# Refining an antibody Fv against a YcfA-like protein

The starting design is an antibody Fv that sits against the YcfA-like protein of Selenomonas artemidis, mainly through its three VH loops, with VL helping at the edges.

Target: MWMKKSELIKLLKKYGCTLVREGGNHEIWANKDDERFSVSRTKKEVPMPVVMKILKQAGIKDAGDDSI

Starting design: VH: QVQLQESGPGLVKPSETLSLTCTVSGGSVSSIFSSWGWIRQPPGKGLEWIGSIFQEEYPEYNPSLKSRVTISVDTSKNQFSLKMNSMTAADTAVYYCARVKWFFLEDESGGVVAVFDYWGQGTLVTVSS VL: QSALTQPPSVSGAPGQRVAISCTGSSANIGADNPVHWYQQLPRTAPKLLIYGNSNRASGVPDRFSGSQSGTSASLVITGLQPEDEADYFCQSDAGPNRPAVFGTGTKVTVL

Numbering is sequential along each chain. Binder residues are marked VH or VL, and unmarked residues belong to the target.

CDR-H3 lays VH Trp102 and VH Phe104 on the target helix around Met52, while VH Arg99 and VH Lys101 form salt bridges with Asp65. CDR-H1 meets the loop from Ile60 to Asp62, CDR-H2 covers the target's N-terminus, and both chains touch the C-terminal Ile68.

All structures and binding outcomes here are computed predictions, not measurements. Each design makes substitutions in the template, the best design so far.

## Design 1

Problem: Is a design with VH phenylalanine 33 to isoleucine and VH tyrosine 58 to valine predicted to outperform the template at binding?

Solution: No, it is predicted to underperform. In the template, the first ring rests on Ile60, Lys61 and Asp62, and the second on Trp2, Met3 and Lys4. Smaller branched side chains may cover these surfaces poorly, but no reliable pose emerges to confirm this.

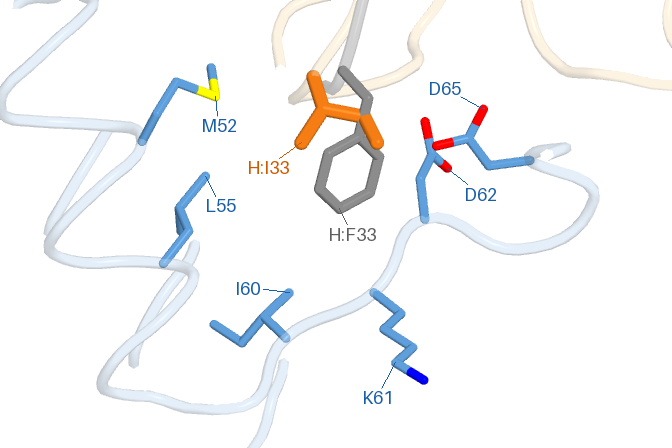
VH phenylalanine 33 to isoleucine near Ile60, Lys61 and Asp62, with the old side chain gray, the new one orange and target residues blue. Each close-up shows one of several predicted models, with close polar atoms joined by dashes; the text goes by what most predictions agree on, which may be fewer bonds.

## Design 2

Problem: With VH phenylalanine 33 to lysine and VH serine 35 to methionine, is predicted binding tighter or looser?

Solution: Looser. The original residues touch the Ile60 loop and Met1, respectively, and their replacements cannot be placed with confidence. Lysine could in principle pair with Asp62, but may be a poor exchange for an aromatic surface.

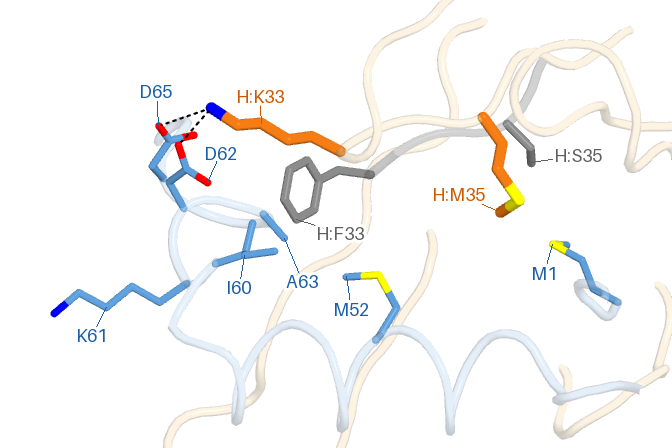
VH phenylalanine 33 to lysine and VH serine 35 to methionine, with Met1, Ile60 and Asp62.

## Design 3

Problem: Are VL glycine 95 to proline and VL asparagine 97 to lysine harmful or helpful to the modelled complex?

Solution: Neither; the pair is roughly neutral, so the template stays. In CDR-L3, proline finds no steady contact, just like glycine, and lysine lies against Trp2 as asparagine does. The backbone hydrogen bond from VL Ser58 to Ile68 disappears without evident net cost.

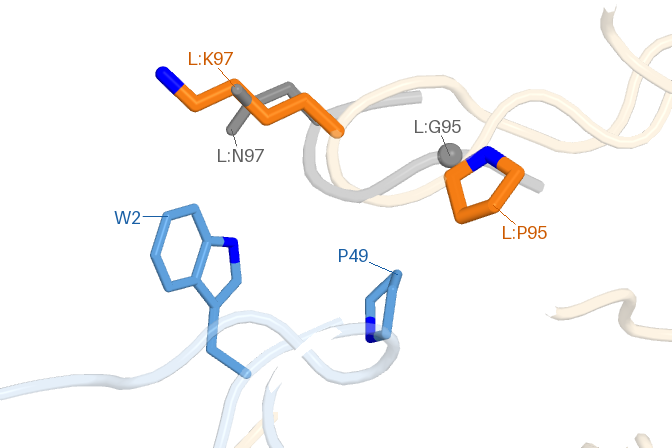
VL glycine 95 to proline and VL asparagine 97 to lysine, with Trp2 and Pro49.

## Design 4

Problem: Is VH isoleucine 53 to tyrosine with VL serine 58 to glutamate a gain, a loss or neutral for predicted binding?

Solution: A loss. In the template, VH Ile53 only grazes Met1, and VL Ser58 bonds to Ile68 backbone to backbone. The new pose is uncertain, so crowding by tyrosine or repulsion between glutamate and the target's acidic tail remains conjecture.

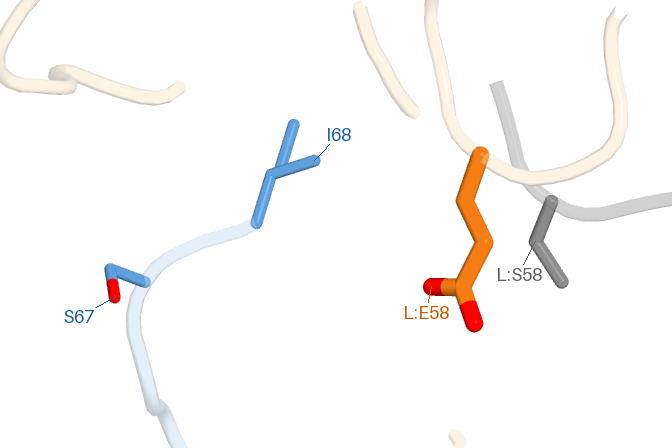
VL serine 58 to glutamate beside Ser67 and Ile68.

## Design 5

Problem: Does VL proline 96 to leucine improve on the template's computed binding?

Solution: No, the two perform alike. Proline touches Pro47 and Pro49, whereas leucine touches Met48 and Pro49, apparently trading one nonpolar contact for another. Elsewhere, VH Glu57 escapes the like charge of Glu7, but VH Val112 loses Lys53.

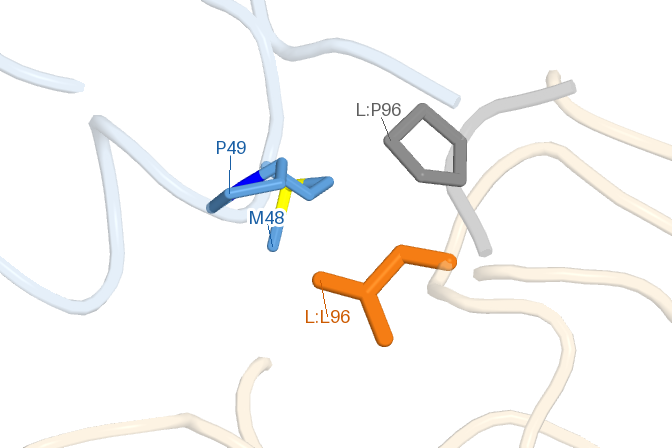
VL proline 96 to leucine near Met48 and Pro49, with the old binder laid onto the new pose.

## Design 6

Problem: Should we expect tighter or looser binding from VH isoleucine 53 to proline and VH arginine 99 to lysine?

Solution: Looser binding is predicted, with no dependable pose. Lysine keeps the charge but may not reproduce arginine's salt bridge to Asp65. Proline, replacing a residue that scarcely reaches Met1, could distort CDR-H2. Either might be responsible.

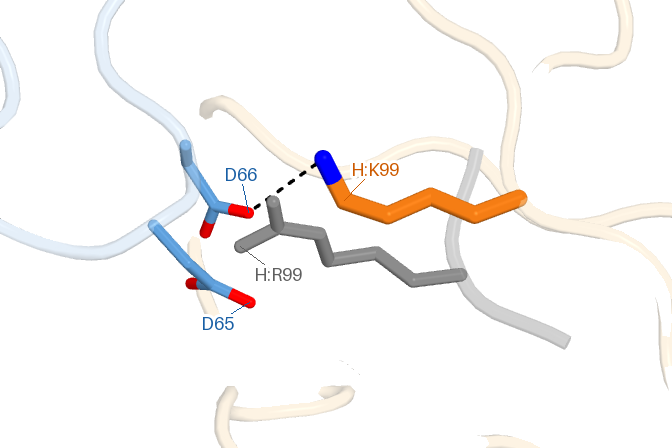
VH arginine 99 to lysine beside Asp65 and Asp66.

## Design 7

Problem: Does VH phenylalanine 103 to asparagine harm or help the modelled complex?

Solution: It helps, and this design becomes the template. Asparagine still touches Ile68, so a large ring seems unnecessary here. VH Ser31 gains a hydrogen bond to Asp62, and VH Ile32 reaches Leu55 and Ile60, although some contacts go, including the salt bridge from VH Lys101 to Asp62. The benefit may come from this wider resettling.

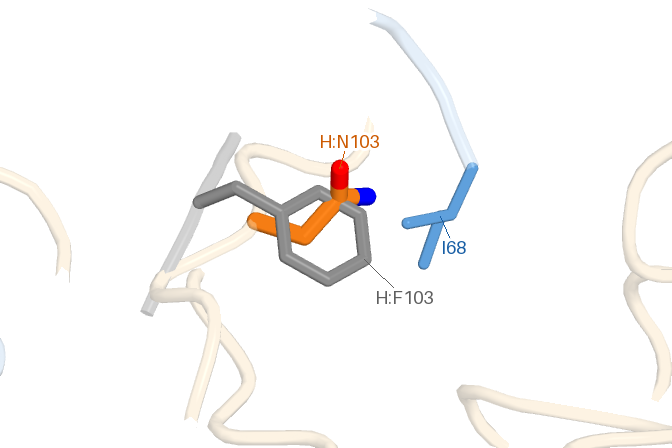
VH phenylalanine 103 to asparagine beside Ile68.

## Design 8

Problem: How would you label VH phenylalanine 104 to isoleucine with VH glycine 110 to serine: predicted gain, loss or neutral?

Solution: Loss. Phenylalanine spans Met52, Lys53 and Lys56, while isoleucine reaches only Lys56. Serine preserves glycine's backbone hydrogen bond to Lys53, which makes reduced coverage of the helix the likelier cause.

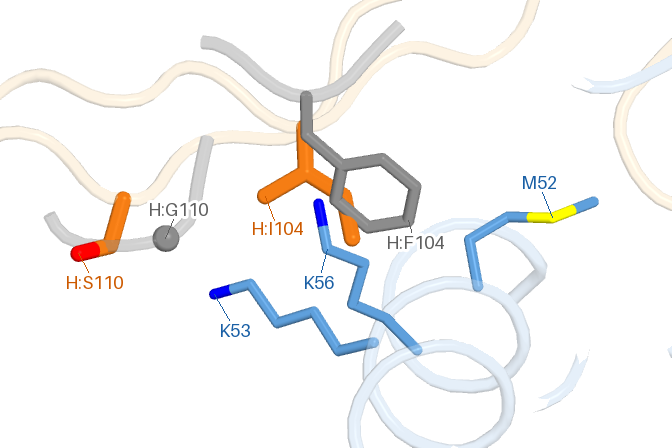
VH phenylalanine 104 to isoleucine and VH glycine 110 to serine, with Met52, Lys53 and Lys56.

## Design 9

Problem: Does a design with VH serine 34 to tyrosine and VH tryptophan 102 to tyrosine outperform the template in predicted binding?

Solution: Yes, and both substitutions carry forward. Serine has no steady partner, but VH Tyr34 is long enough to lean on Asp62 and hydrogen-bond to it, as VH Ser31 gives up its own bond. VH Tyr102 keeps tryptophan's contacts with Met48 and Met52, leaving Pro49 to VH Val112. Their separate contributions are unknown.

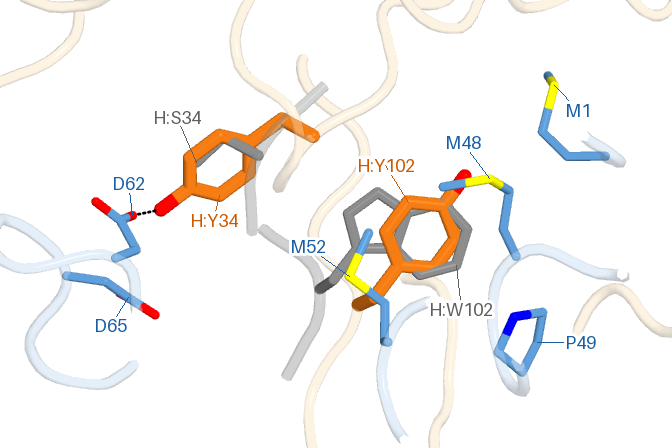
VH serine 34 to tyrosine and VH tryptophan 102 to tyrosine, with Met48, Met52 and Asp62.

## Design 10

Problem: Do VH isoleucine 32 to leucine and VH tyrosine 102 to isoleucine tighten or loosen predicted binding?

Solution: They loosen it greatly. The template residues contact Leu11 and the Met48 and Met52 pair, respectively, and the new design has no trustworthy pose. Methionines pack well against aromatic rings, so losing tyrosine is a plausible cause, though leucine's different shape may also matter.

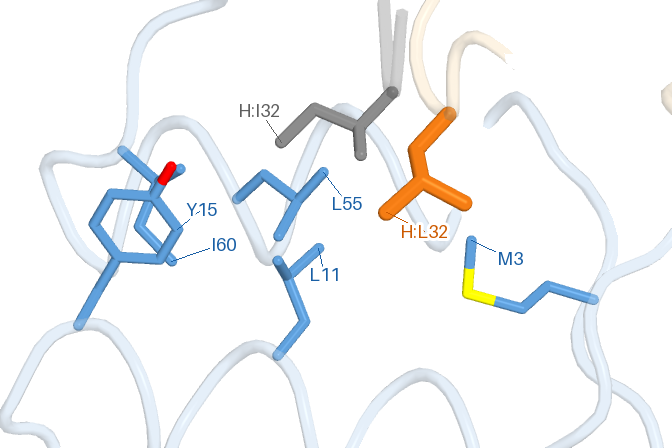
VH isoleucine 32 to leucine near Leu11, Tyr15, Leu55 and Ile60.

## Design 11

Problem: Are VH phenylalanine 33 to leucine and VL tyrosine 51 to phenylalanine harmful or helpful to the predicted complex?

Solution: Very harmful. Leucine keeps Asp62 but loses Ile60 and Lys61, and the VL framework position lets go of Ile68. The pose shifts, parting VH Tyr34 from Asp62 and VH Ile32 from Leu11. A new hydrogen bond from VH Tyr58 to Glu7 evidently cannot compensate.

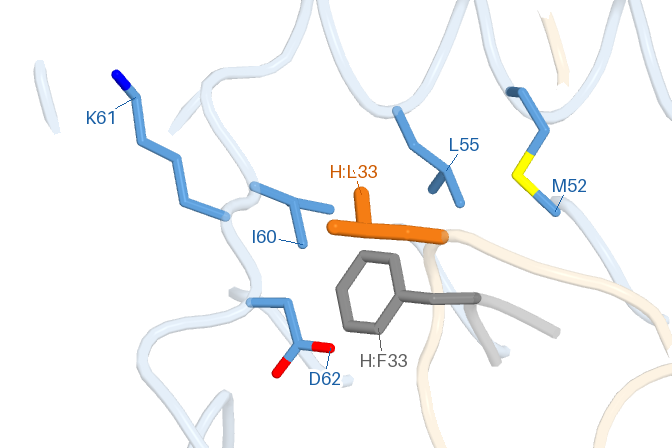
VH phenylalanine 33 to leucine near Ile60, Lys61 and Asp62.

## Design 12

Problem: Does VH serine 52 to arginine with VL asparagine 97 to tyrosine count as gain, loss or neutral for computed binding?

Solution: A large loss. Both original residues only brush the target, whereas arginine lies against Met1 and tyrosine against Trp2 and Pro47. These added contacts do not explain the result.

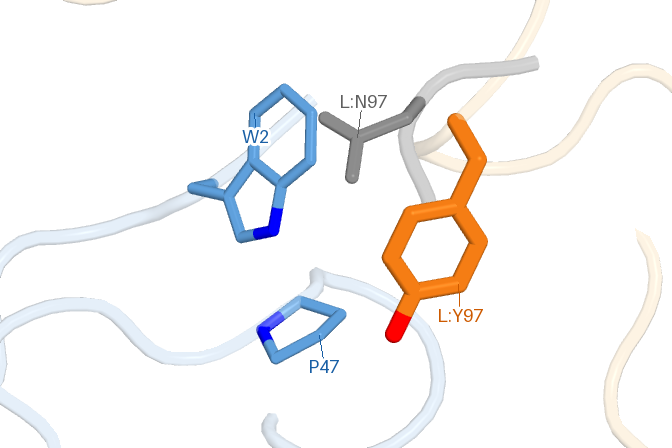
VL asparagine 97 to tyrosine beside Trp2 and Pro47.

## Design 13

Problem: Is a design with VH phenylalanine 54 to tyrosine and VH asparagine 103 to valine expected to outperform the template?

Solution: Yes, and it becomes the template. Tyrosine retains Met1, Met3 and Met48 and adds Met52, extending aromatic cover over the methionine cluster. Valine offers Ile68 a compact nonpolar partner. VH Tyr118 also gains a hydrogen bond to Asp66, while VH Asp117 leaves Ile68. Either substitution, or both, could supply the benefit.

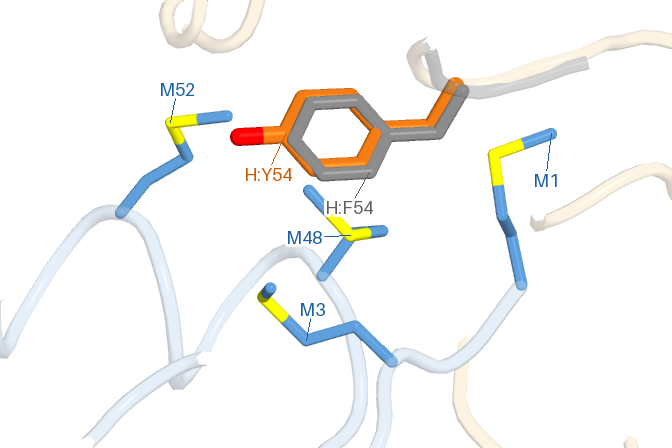
VH phenylalanine 54 to tyrosine among Met1, Met3, Met48 and Met52.

## Design 14

Problem: Is modelled binding tighter or looser after VH tyrosine 34 to leucine and VH phenylalanine 104 to valine?

Solution: Much looser. Leucine has no hydroxyl for Asp62 and loses steady contact, although VH Ser31 picks up a bond there. Valine abandons Met52 and Lys53 and keeps Lys56, just as isoleucine does in Design 8, again suggesting that this helix suits a broad ring.

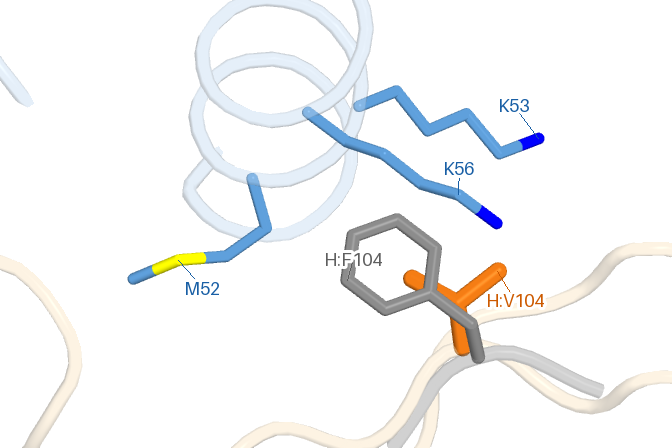
VH phenylalanine 104 to valine beside Met52, Lys53 and Lys56.

## Design 15

Problem: Do VH proline 59 to threonine and VL asparagine 97 to glycine harm or help the computed complex?

Solution: Neither, and they are not kept. The VH position has no steady target contact before or after, and the VL position only skims Trp2 either way, so there is probably little to lose.

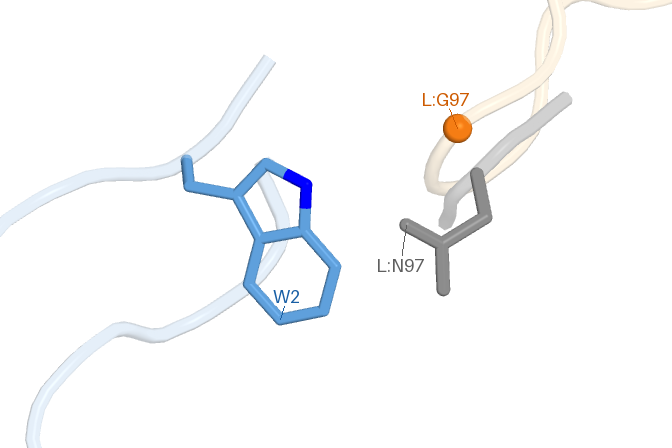
VL asparagine 97 to glycine beside Trp2.

## Design 16

Problem: Which label fits the predicted effect of VH serine 35 to asparagine: gain, loss or neutral?

Solution: Neutral, so serine stays. Both small polar side chains touch Met1. VH Tyr102 gains Pro49 while VH Tyr118 loses its bond to Asp66, changes that may offset each other.

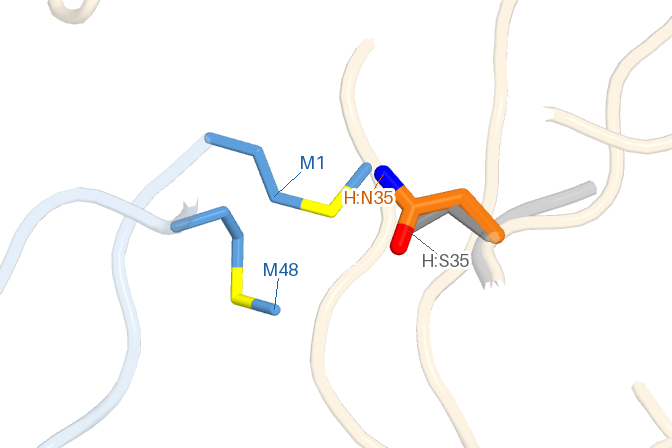
VH serine 35 to asparagine near Met1 and Met48.

## Design 17

Problem: Does VH glutamate 60 to serine beat the template in predicted binding?

Solution: No, they perform alike, and glutamate stays. Serine still touches Met1 but lacks the hydrogen bond to its backbone. New contacts from VH Ser52 to Met1 and VH Tyr58 to Trp2 may make up the difference.

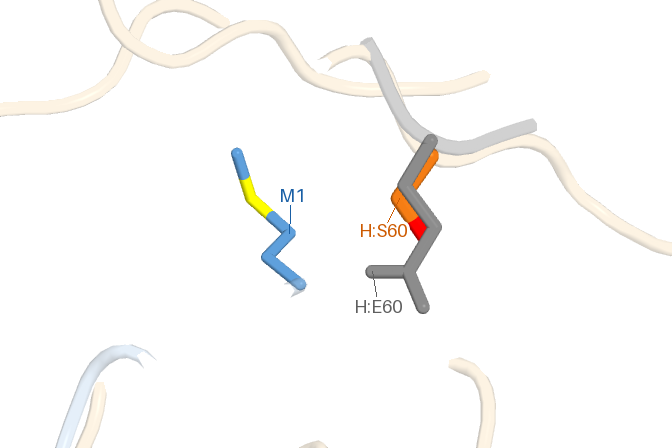
VH glutamate 60 to serine beside Met1.

## What the target wants

Design 13 is the best overall, with a confidently modelled interface and far better predicted binding than the start. It carries VH Tyr34, VH Tyr54, VH Tyr102 and VH Val103.

Final design: VH: QVQLQESGPGLVKPSETLSLTCTVSGGSVSSIFYSWGWIRQPPGKGLEWIGSIYQEEYPEYNPSLKSRVTISVDTSKNQFSLKMNSMTAADTAVYYCARVKYVFLEDESGGVVAVFDYWGQGTLVTVSS VL: QSALTQPPSVSGAPGQRVAISCTGSSANIGADNPVHWYQQLPRTAPKLLIYGNSNRASGVPDRFSGSQSGTSASLVITGLQPEDEADYFCQSDAGPNRPAVFGTGTKVTVL

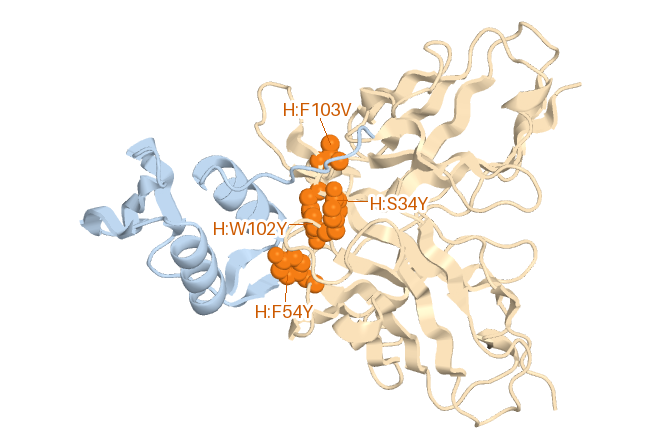
The final complex, with the target pale blue, the binder pale orange and side chains that differ from the start as orange spheres.

The predictions favor aromatic rings over the methionine cluster and its helix, supplied by VH Tyr54, VH Tyr102 and VH Phe104. At the Ile60 to Asp62 loop, they favor VH Phe33 for packing and VH Tyr34 for hydrogen bonding. The acidic tail is met by a positive charge, VH Lys101 at Asp65, and a donor, VH Tyr118 at Asp66. Ile68 appears to suit a side chain smaller than phenylalanine at VH position 103, with VL Tyr51 alongside.

The predictions disfavor designs that replace the rings at VH positions 33, 102 or 104 with nonaromatic side chains, though each such test includes a second substitution. They also disfavor adding bulk at VH position 52 and VL position 97 together. Other substitutions in CDR-L3, and small polar residues at VH positions 35 and 60, are tolerated but bring no predicted gain.